The starting design was a 115-residue nanobody (VHH) modeled against a heavy-metal-associated domain-containing protein from Acidocella sp. It sat where a target helix runs into a loop, on a surface rich in acidic side chains.

Target sequence: MTGIQKAEGQWHEFAVPEMHCGGCVRAIEAAVKAVEPDALVVAELEARRVKVKGTLAAGVYQEAIEGAGFDARLV

Starting nanobody: EVQLVESGGGLVQAGESLRLSCAASGSIIARGYPGWYRQPPGKQREGVAAINRYGRLRYAESVKGRFAISKANAKNTVYLQMNSLRPEDTAVYYCKVARRGVDYWGQGTQVTVSS

Backbone model:
Amino acid sequence: MTGIQKAEGQWHEFAVPEMHCGGCVRAIEAAVKAVEPDALVVAELEARRVKVKGTLAAGVYQEAIEGAGFDARLV
Amino acid sequence: EVQLVESGGGLVQAGESLRLSCAASGSIIARGYPGWYRQPPGKQREGVAAINRYGRLRYAESVKGRFAISKANAKNTVYLQMNSLRPEDTAVYYCKVARRGVDYWGQGTQVTVSS
């Protein structure tokens, strides 16, 4: 179980306080997918949270979300 | 309507410096995510530098140590100081500000570095 997790991406969670609507979610998902098309992106609007599962460093996803014009903090 | 206007481009020799400015007509520099992009001749546009609202800096690997992004929120302006310029830095440089899923782009300013 533990060794297999290294062969799969890791989950990273970001607080995204300015994410208020479906359009914001789509922009964030598109920005993350542009960096890593196979990443999994889960947005929780009520919590203002975005979870990303992928193979890159958390900072790369943070930069993608910021590049779409949203503050993002690694949780 | 938000407008971004770049200035400071020109023709320089390798090893020289230039400073680019991008003035915004709206108050988006403080709350947005401003950055600089460039499009070399015959190539796709690529990211150069960006600065978030808290001052965290990002640079393309090819420009680290030579270029510096900064901003003046009160002047609604973002800057790119370009030192030790090389011929491969020749490109049209664009200012971009991203805000809540919307990208605002300037018209671009030409930087040409001769050997």

Numbering is sequential along each chain and follows no antibody scheme. On the helix, binder Y33 (CDR1) and N52 (CDR2) rested against target E66, with N52 also hydrogen-bonding to it, while CDR2 residues R56 and R58 formed salt bridges with target E66 and E63, respectively. Over the loops, binder R53 bridged target E18 and D71, and binder Y54 hydrogen-bonded to D71. In CDR3, R99 paired with target E18, and the backbones of R100 and G101 hydrogen-bonded to those of target G69 and A68. All structures and effects on binding here were computed, and none was tested experimentally.

Relative to the starting design, A98T in CDR3 seemed to disfavor complex formation in the model. The alanine had only grazed target G67, A68 and G69, and the threonine design could not be placed confidently. A branched side chain may have been awkward so near the target backbone.

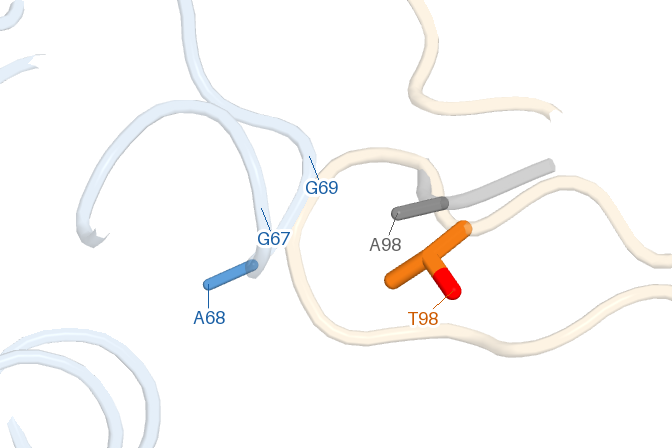
Binder A98T beside target G67, A68 and G69, with the old side chain gray, the new one orange and target residues blue. Dashes in these pictures mark polar contacts in a single prediction; the discussion ignores those that don't recur across predictions.

Against the target, Y33E made for a worse predicted binder than the start. The tyrosine had lain against target E66, and no reliable pose emerged with glutamate. The substitution removed a broad ring and set one carboxylate beside another, either of which could have been costly.

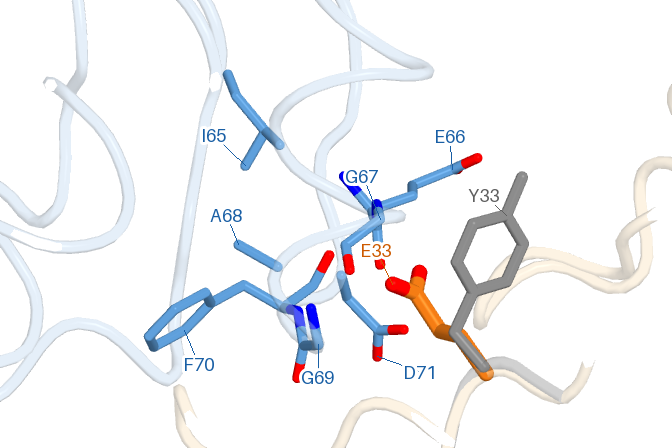
Binder Y33E overlaid on the starting pose, with target residues I65 through D71.

Our calculations indicated that N52D+R53Y+A98L+G101M disfavored complex formation compared with the start. Binder N52 had hydrogen-bonded to target E66, binder R53 had paired with target E18 and D71, and the two small CDR3 residues had lain by target A68. The new design had no dependable pose. Less positive charge and more bulk were both plausible causes, but no substitution could be singled out.

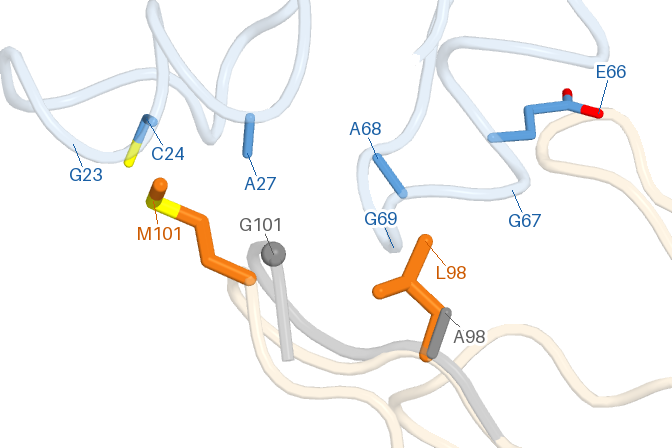
Binder G101M and A98L overlaid on the starting pose, near target G23, C24, A27 and E66 through G69.

R58D pushed predicted binding downward from the starting level. The arginine had leaned on target E63 and formed a salt bridge with it, whereas the aspartate design's placement was uncertain. Reversing the charge probably turned an attraction into a repulsion.

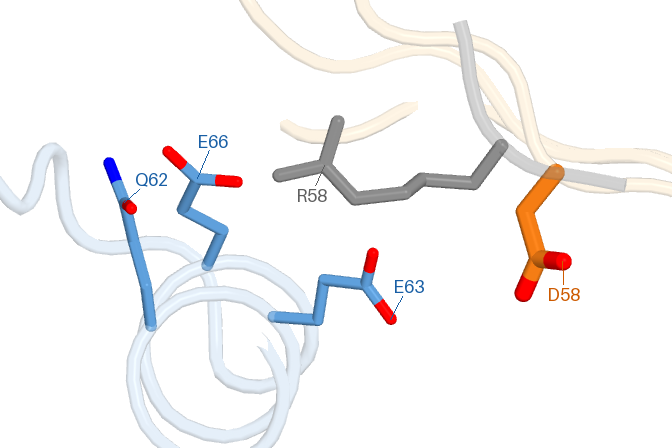
Binder R58D with target Q62, E63 and E66.

When R58L was introduced into the starting design, modeled binding was weakened. Leucine could offer a nonpolar surface but no salt bridge to target E63, and the complex was again poorly defined. Avoiding repulsion was apparently not enough, which suggested that the positive charge itself was useful.

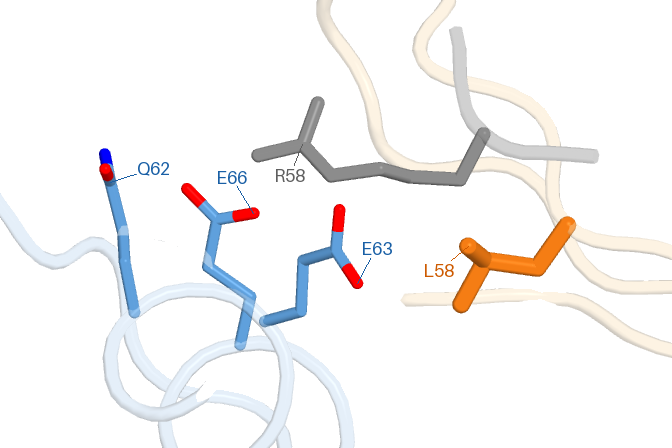
Binder R58L with target Q62, E63 and E66.

With R53I+R58W+R99T+R100H applied to the start, binding was predicted to be reduced. The first three arginines had supplied salt bridges to target E18, D71 and E63, and the last had rested on target F70. No convincing pose remained. Stripping so much positive charge from opposite an acidic surface was a likely cause, though the individual effects could not be separated.

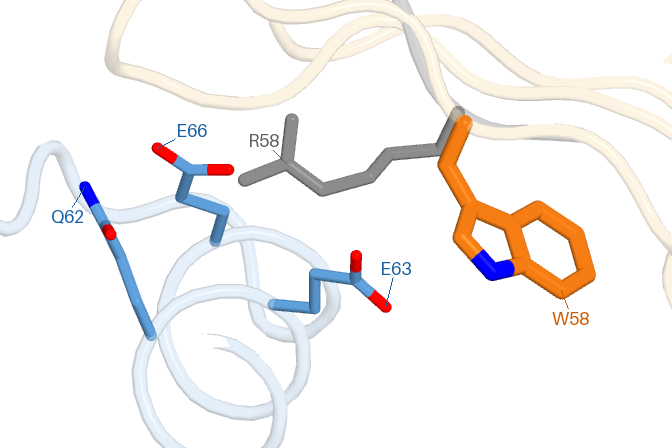
Binder R58W overlaid on the starting pose, near target Q62, E63 and E66.

Compared with the start, A98M appeared to disfavor the modeled complex. The alanine's light contact with target G67, A68 and G69 gave way to an unresolved placement. Methionine is unbranched and nonpolar, so together with the threonine result this pointed to limited room at the position.

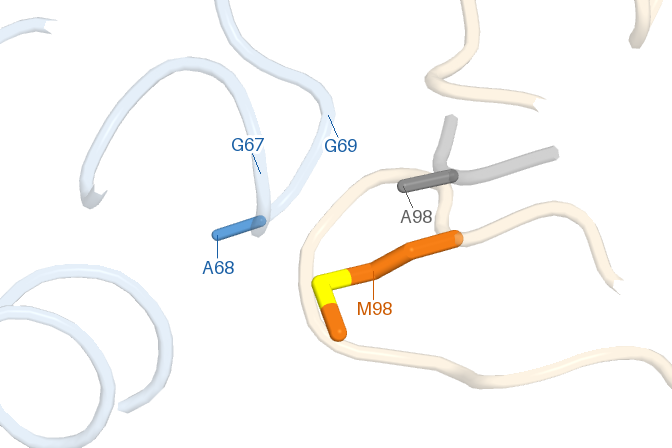
Binder A98M beside target G67, A68 and G69.

R100G made for a worse binder than the start in the calculations. The arginine had lain on target F70 while its backbone hydrogen-bonded to target G69, and the glycine design found no trustworthy pose. Glycine can make the same backbone bond in principle, so lost side-chain packing or a floppier CDR3 was the likelier explanation.

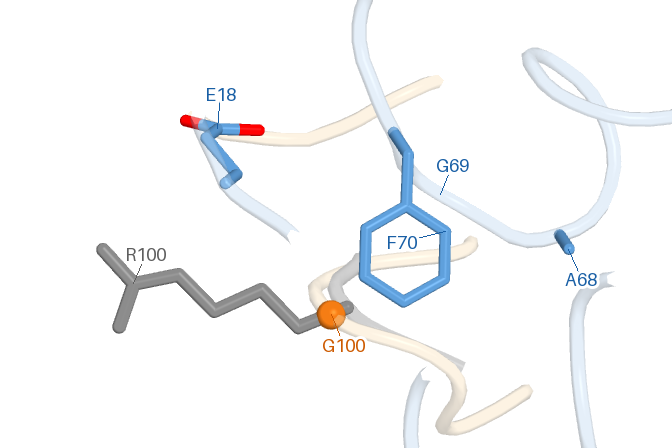
Binder R100G with target E18, A68, G69 and F70.

Our calculations indicated that P34A+N52S+R58K+V102I strongly favored complex formation over the start, and this design became the current lead. Binder position 34 had no steady target contact before or after, and position 102 still only brushed target A68. Binder S52 and K58 made only glancing contact with target E66 and E63, giving up the earlier hydrogen bond and salt bridge, while binder Y33 gained a hydrogen bond to E63. The loops may have settled in a way that seated the tyrosine better. The contacts did not explain so large a gain, however, and no one substitution could take the credit.

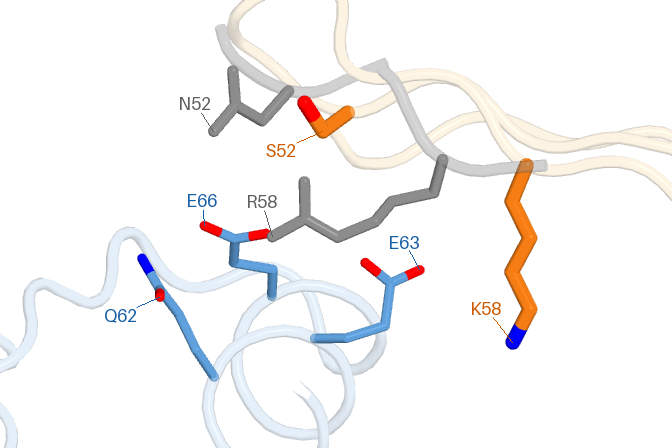
Binder R58K and N52S with target Q62, E63 and E66.

R31K+Y33E+K58R+G101I pushed predicted binding far below that of the current lead. In the lead, binder R31 paired with target E18, and binder Y33 lay across target E63, E66 and G67. Binder K58 skimmed E63, and binder G101 held its backbone bond to target A68. The new design could not be positioned reliably. Y33E was a suspect from its earlier result, but the other substitutions may have contributed.

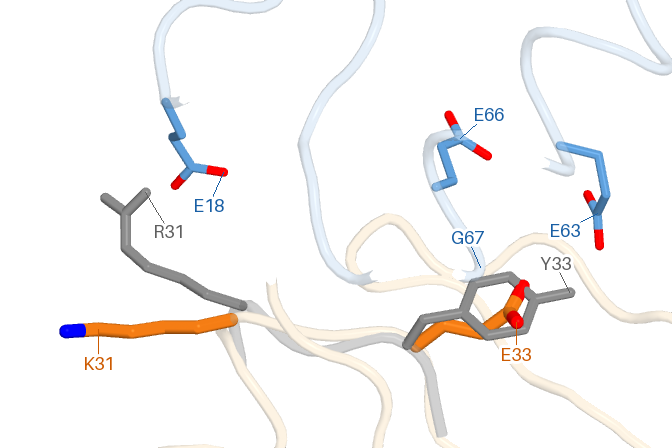
Binder Y33E and R31K overlaid on the lead's pose, with target E18, E63, E66 and G67.

When Y33E alone was introduced into the current lead, computed binding was greatly weakened. The tyrosine had packed along the helix and hydrogen-bonded to target E63, and without it no clear pose was found. A charged glutamate can neither donate that bond nor supply a flat ring, and it was probably repelled by the helix's acids.

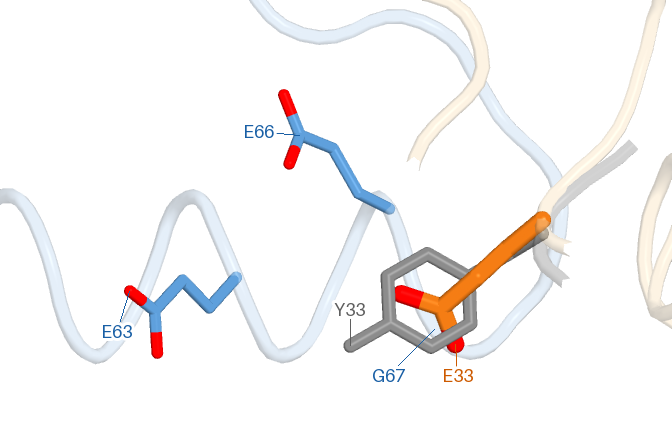
Binder Y33E with target E63, E66 and G67.

With Y33E+R53S+Y54F+I102F applied to the current lead, expected binding was sharply reduced. Besides replacing the tyrosine on the helix, this removed the arginine that bridged target E18 and D71, took the hydroxyl off the tyrosine that hydrogen-bonded to D71, and enlarged a residue near target A68. The resulting placement was uncertain. Since Y33E alone had caused a large drop, little could be concluded about the other three.

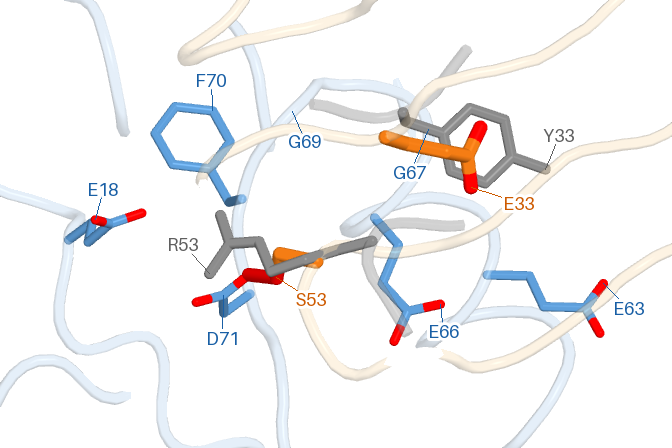
Binder Y33E and R53S with target residues including E18, E63, E66 and D71.

Relative to the current lead, R53L seemed to disfavor complex formation in the model. Leucine kept the packing against target D71 but lost the salt bridges to it and to target E18. Binder R100 picked up a bridge to E18, apparently without making up the difference. Packing alone thus looked insufficient at position 53.

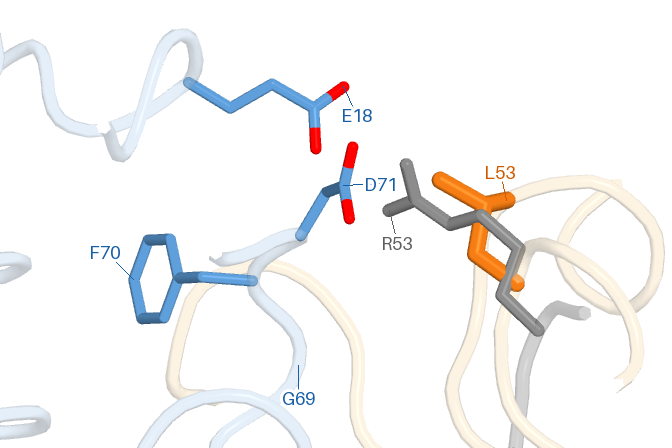
Binder R53L with target E18, G69, F70 and D71.

Y33K made for a much worse predicted binder than the current lead. Where tyrosine had covered target E63, E66 and G67 and hydrogen-bonded to E63, lysine yielded no credible pose. Its charge might have been expected to suit the acidic helix. The loss with either charge suggested that the tyrosine's ring, perhaps with its hydroxyl, was what mattered.

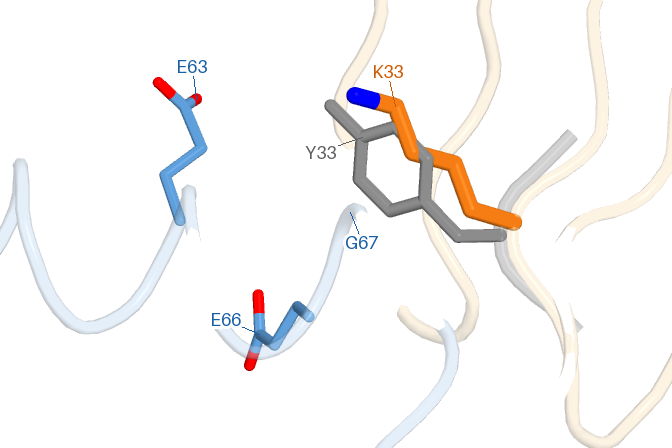
Binder Y33K with target E63, E66 and G67.

Our calculations indicated that L57T favored complex formation, and it was carried into the current lead. Neither leucine nor threonine at this CDR2 position touched the target steadily, and binder R53 lost its salt bridge to target D71. The contacts therefore did not explain the gain. Threonine suits extended strands and may have helped support the neighboring binder residues.

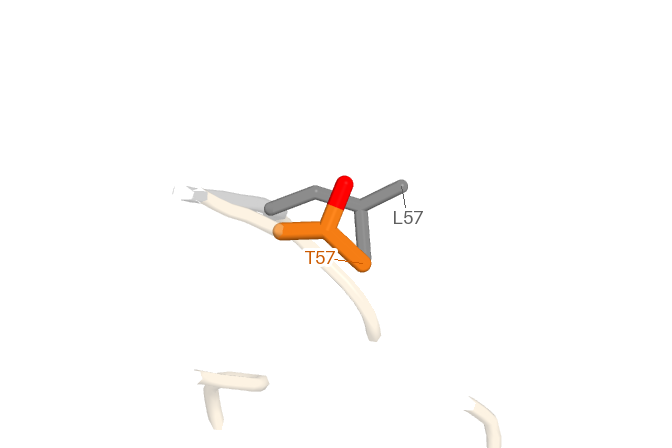
Binder L57T, with no target residue close enough to be drawn.

Y54V pushed modeled binding steeply downward from the new lead. The tyrosine had both rested on target D71 and hydrogen-bonded to it, while valine made no lasting contact, probably because it is short and has no polar group. Binder R53 also switched its salt bridge from target E18 to D71, so the tyrosine may have helped direct its neighbor toward E18.

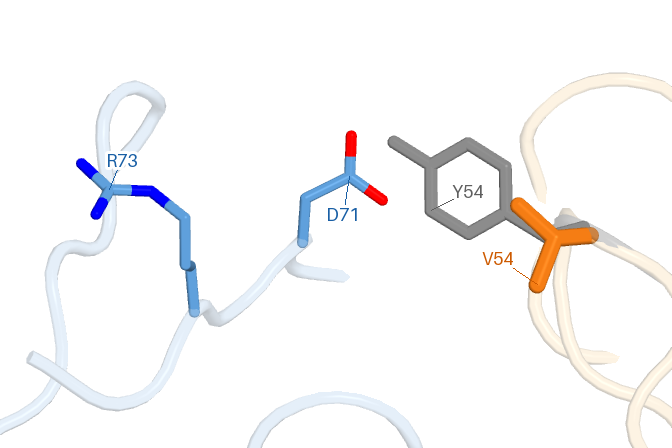
Binder Y54V with target D71 and R73.

When A98T was introduced into the current lead, predicted binding was weakened, as it had been in the starting design. Alanine now sat against target A68, and threonine did the same, so the contacts gave no clear reason. The result was consistent with a tight space best filled by a methyl group.

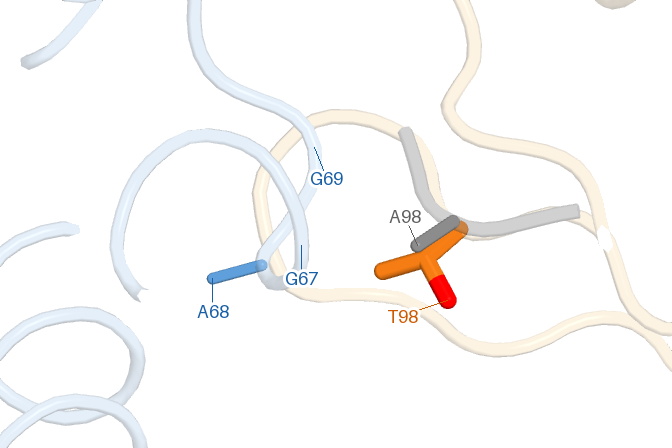
Binder A98T next to target G67, A68 and G69.

With R53K applied to the current lead, computed binding was greatly reduced. Both side chains lay against target D71, but lysine formed its salt bridge there, whereas arginine had paired with target E18. Keeping the charge was not sufficient. As R53L and Y54V had also broken this link to E18, the reach of arginine's broad guanidinium group to that residue seemed important.

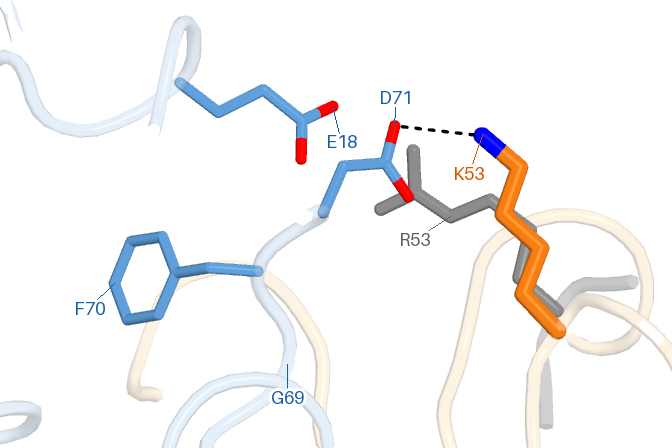
Binder R53K with target E18, G69, F70 and D71.

Relative to the current lead, R100L appeared to favor the modeled complex, and it was kept. Leucine preserved the backbone hydrogen bond to target G69 and the contact with target F70, and added packing against target E18. The arginine had made no salt bridge in this lead. Taken with the glycine result, this suggested that the position needed nonpolar bulk more than charge.

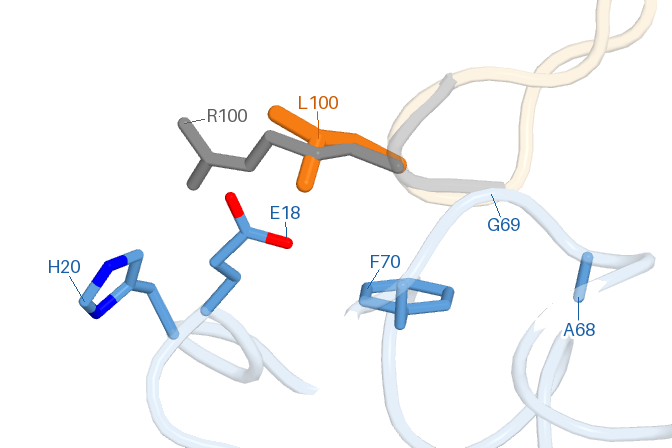
Binder R100L with target E18, H20, A68, G69 and F70.

The best design overall carried P34A+N52S+L57T+R58K+R100L+V102I. It was predicted to bind far better than the start, with a confidently modeled interface.

Final nanobody: EVQLVESGGGLVQAGESLRLSCAASGSIIARGYAGWYRQPPGKQREGVAAISRYGRTKYAESVKGRFAISKANAKNTVYLQMNSLRPEDTAVYYCKVARLGIDYWGQGTQVTVSS

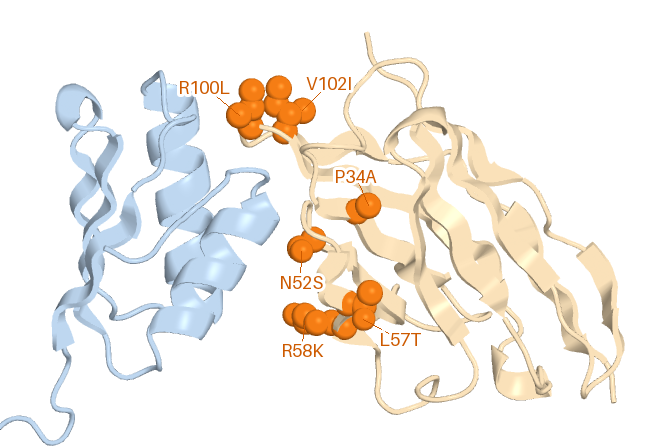
The whole final complex, with the target pale blue, the binder pale orange and side chains that differ from the start as orange spheres.

For this target, the predictions favored a binder that met the acidic patch with tyrosines and well-placed positive charges. Binder Y33 lay across the helix and hydrogen-bonded to target E63, and binder Y54 packed and hydrogen-bonded at target D71. Binder position 53 did best as an arginine reaching target E18. Binder R56, K58 and R99 completed the final salt bridges, to target E66, E63 and E18 respectively, although R56 was never varied and R99 never alone. CDR3 ran backbone to backbone with target A68 and G69 through G101 and L100, with a small alanine preferred at 98 and leucine at 100 covering target F70.

The predictions argued against a charge of either sign at binder position 33, valine at 54, leucine or even lysine at 53, an acidic or nonpolar residue at 58, added bulk at 98 and glycine at 100. Positive charge was favored where it could reach a particular target acid, and it did not stand in for a ring or a nonpolar side chain that fitted the surface.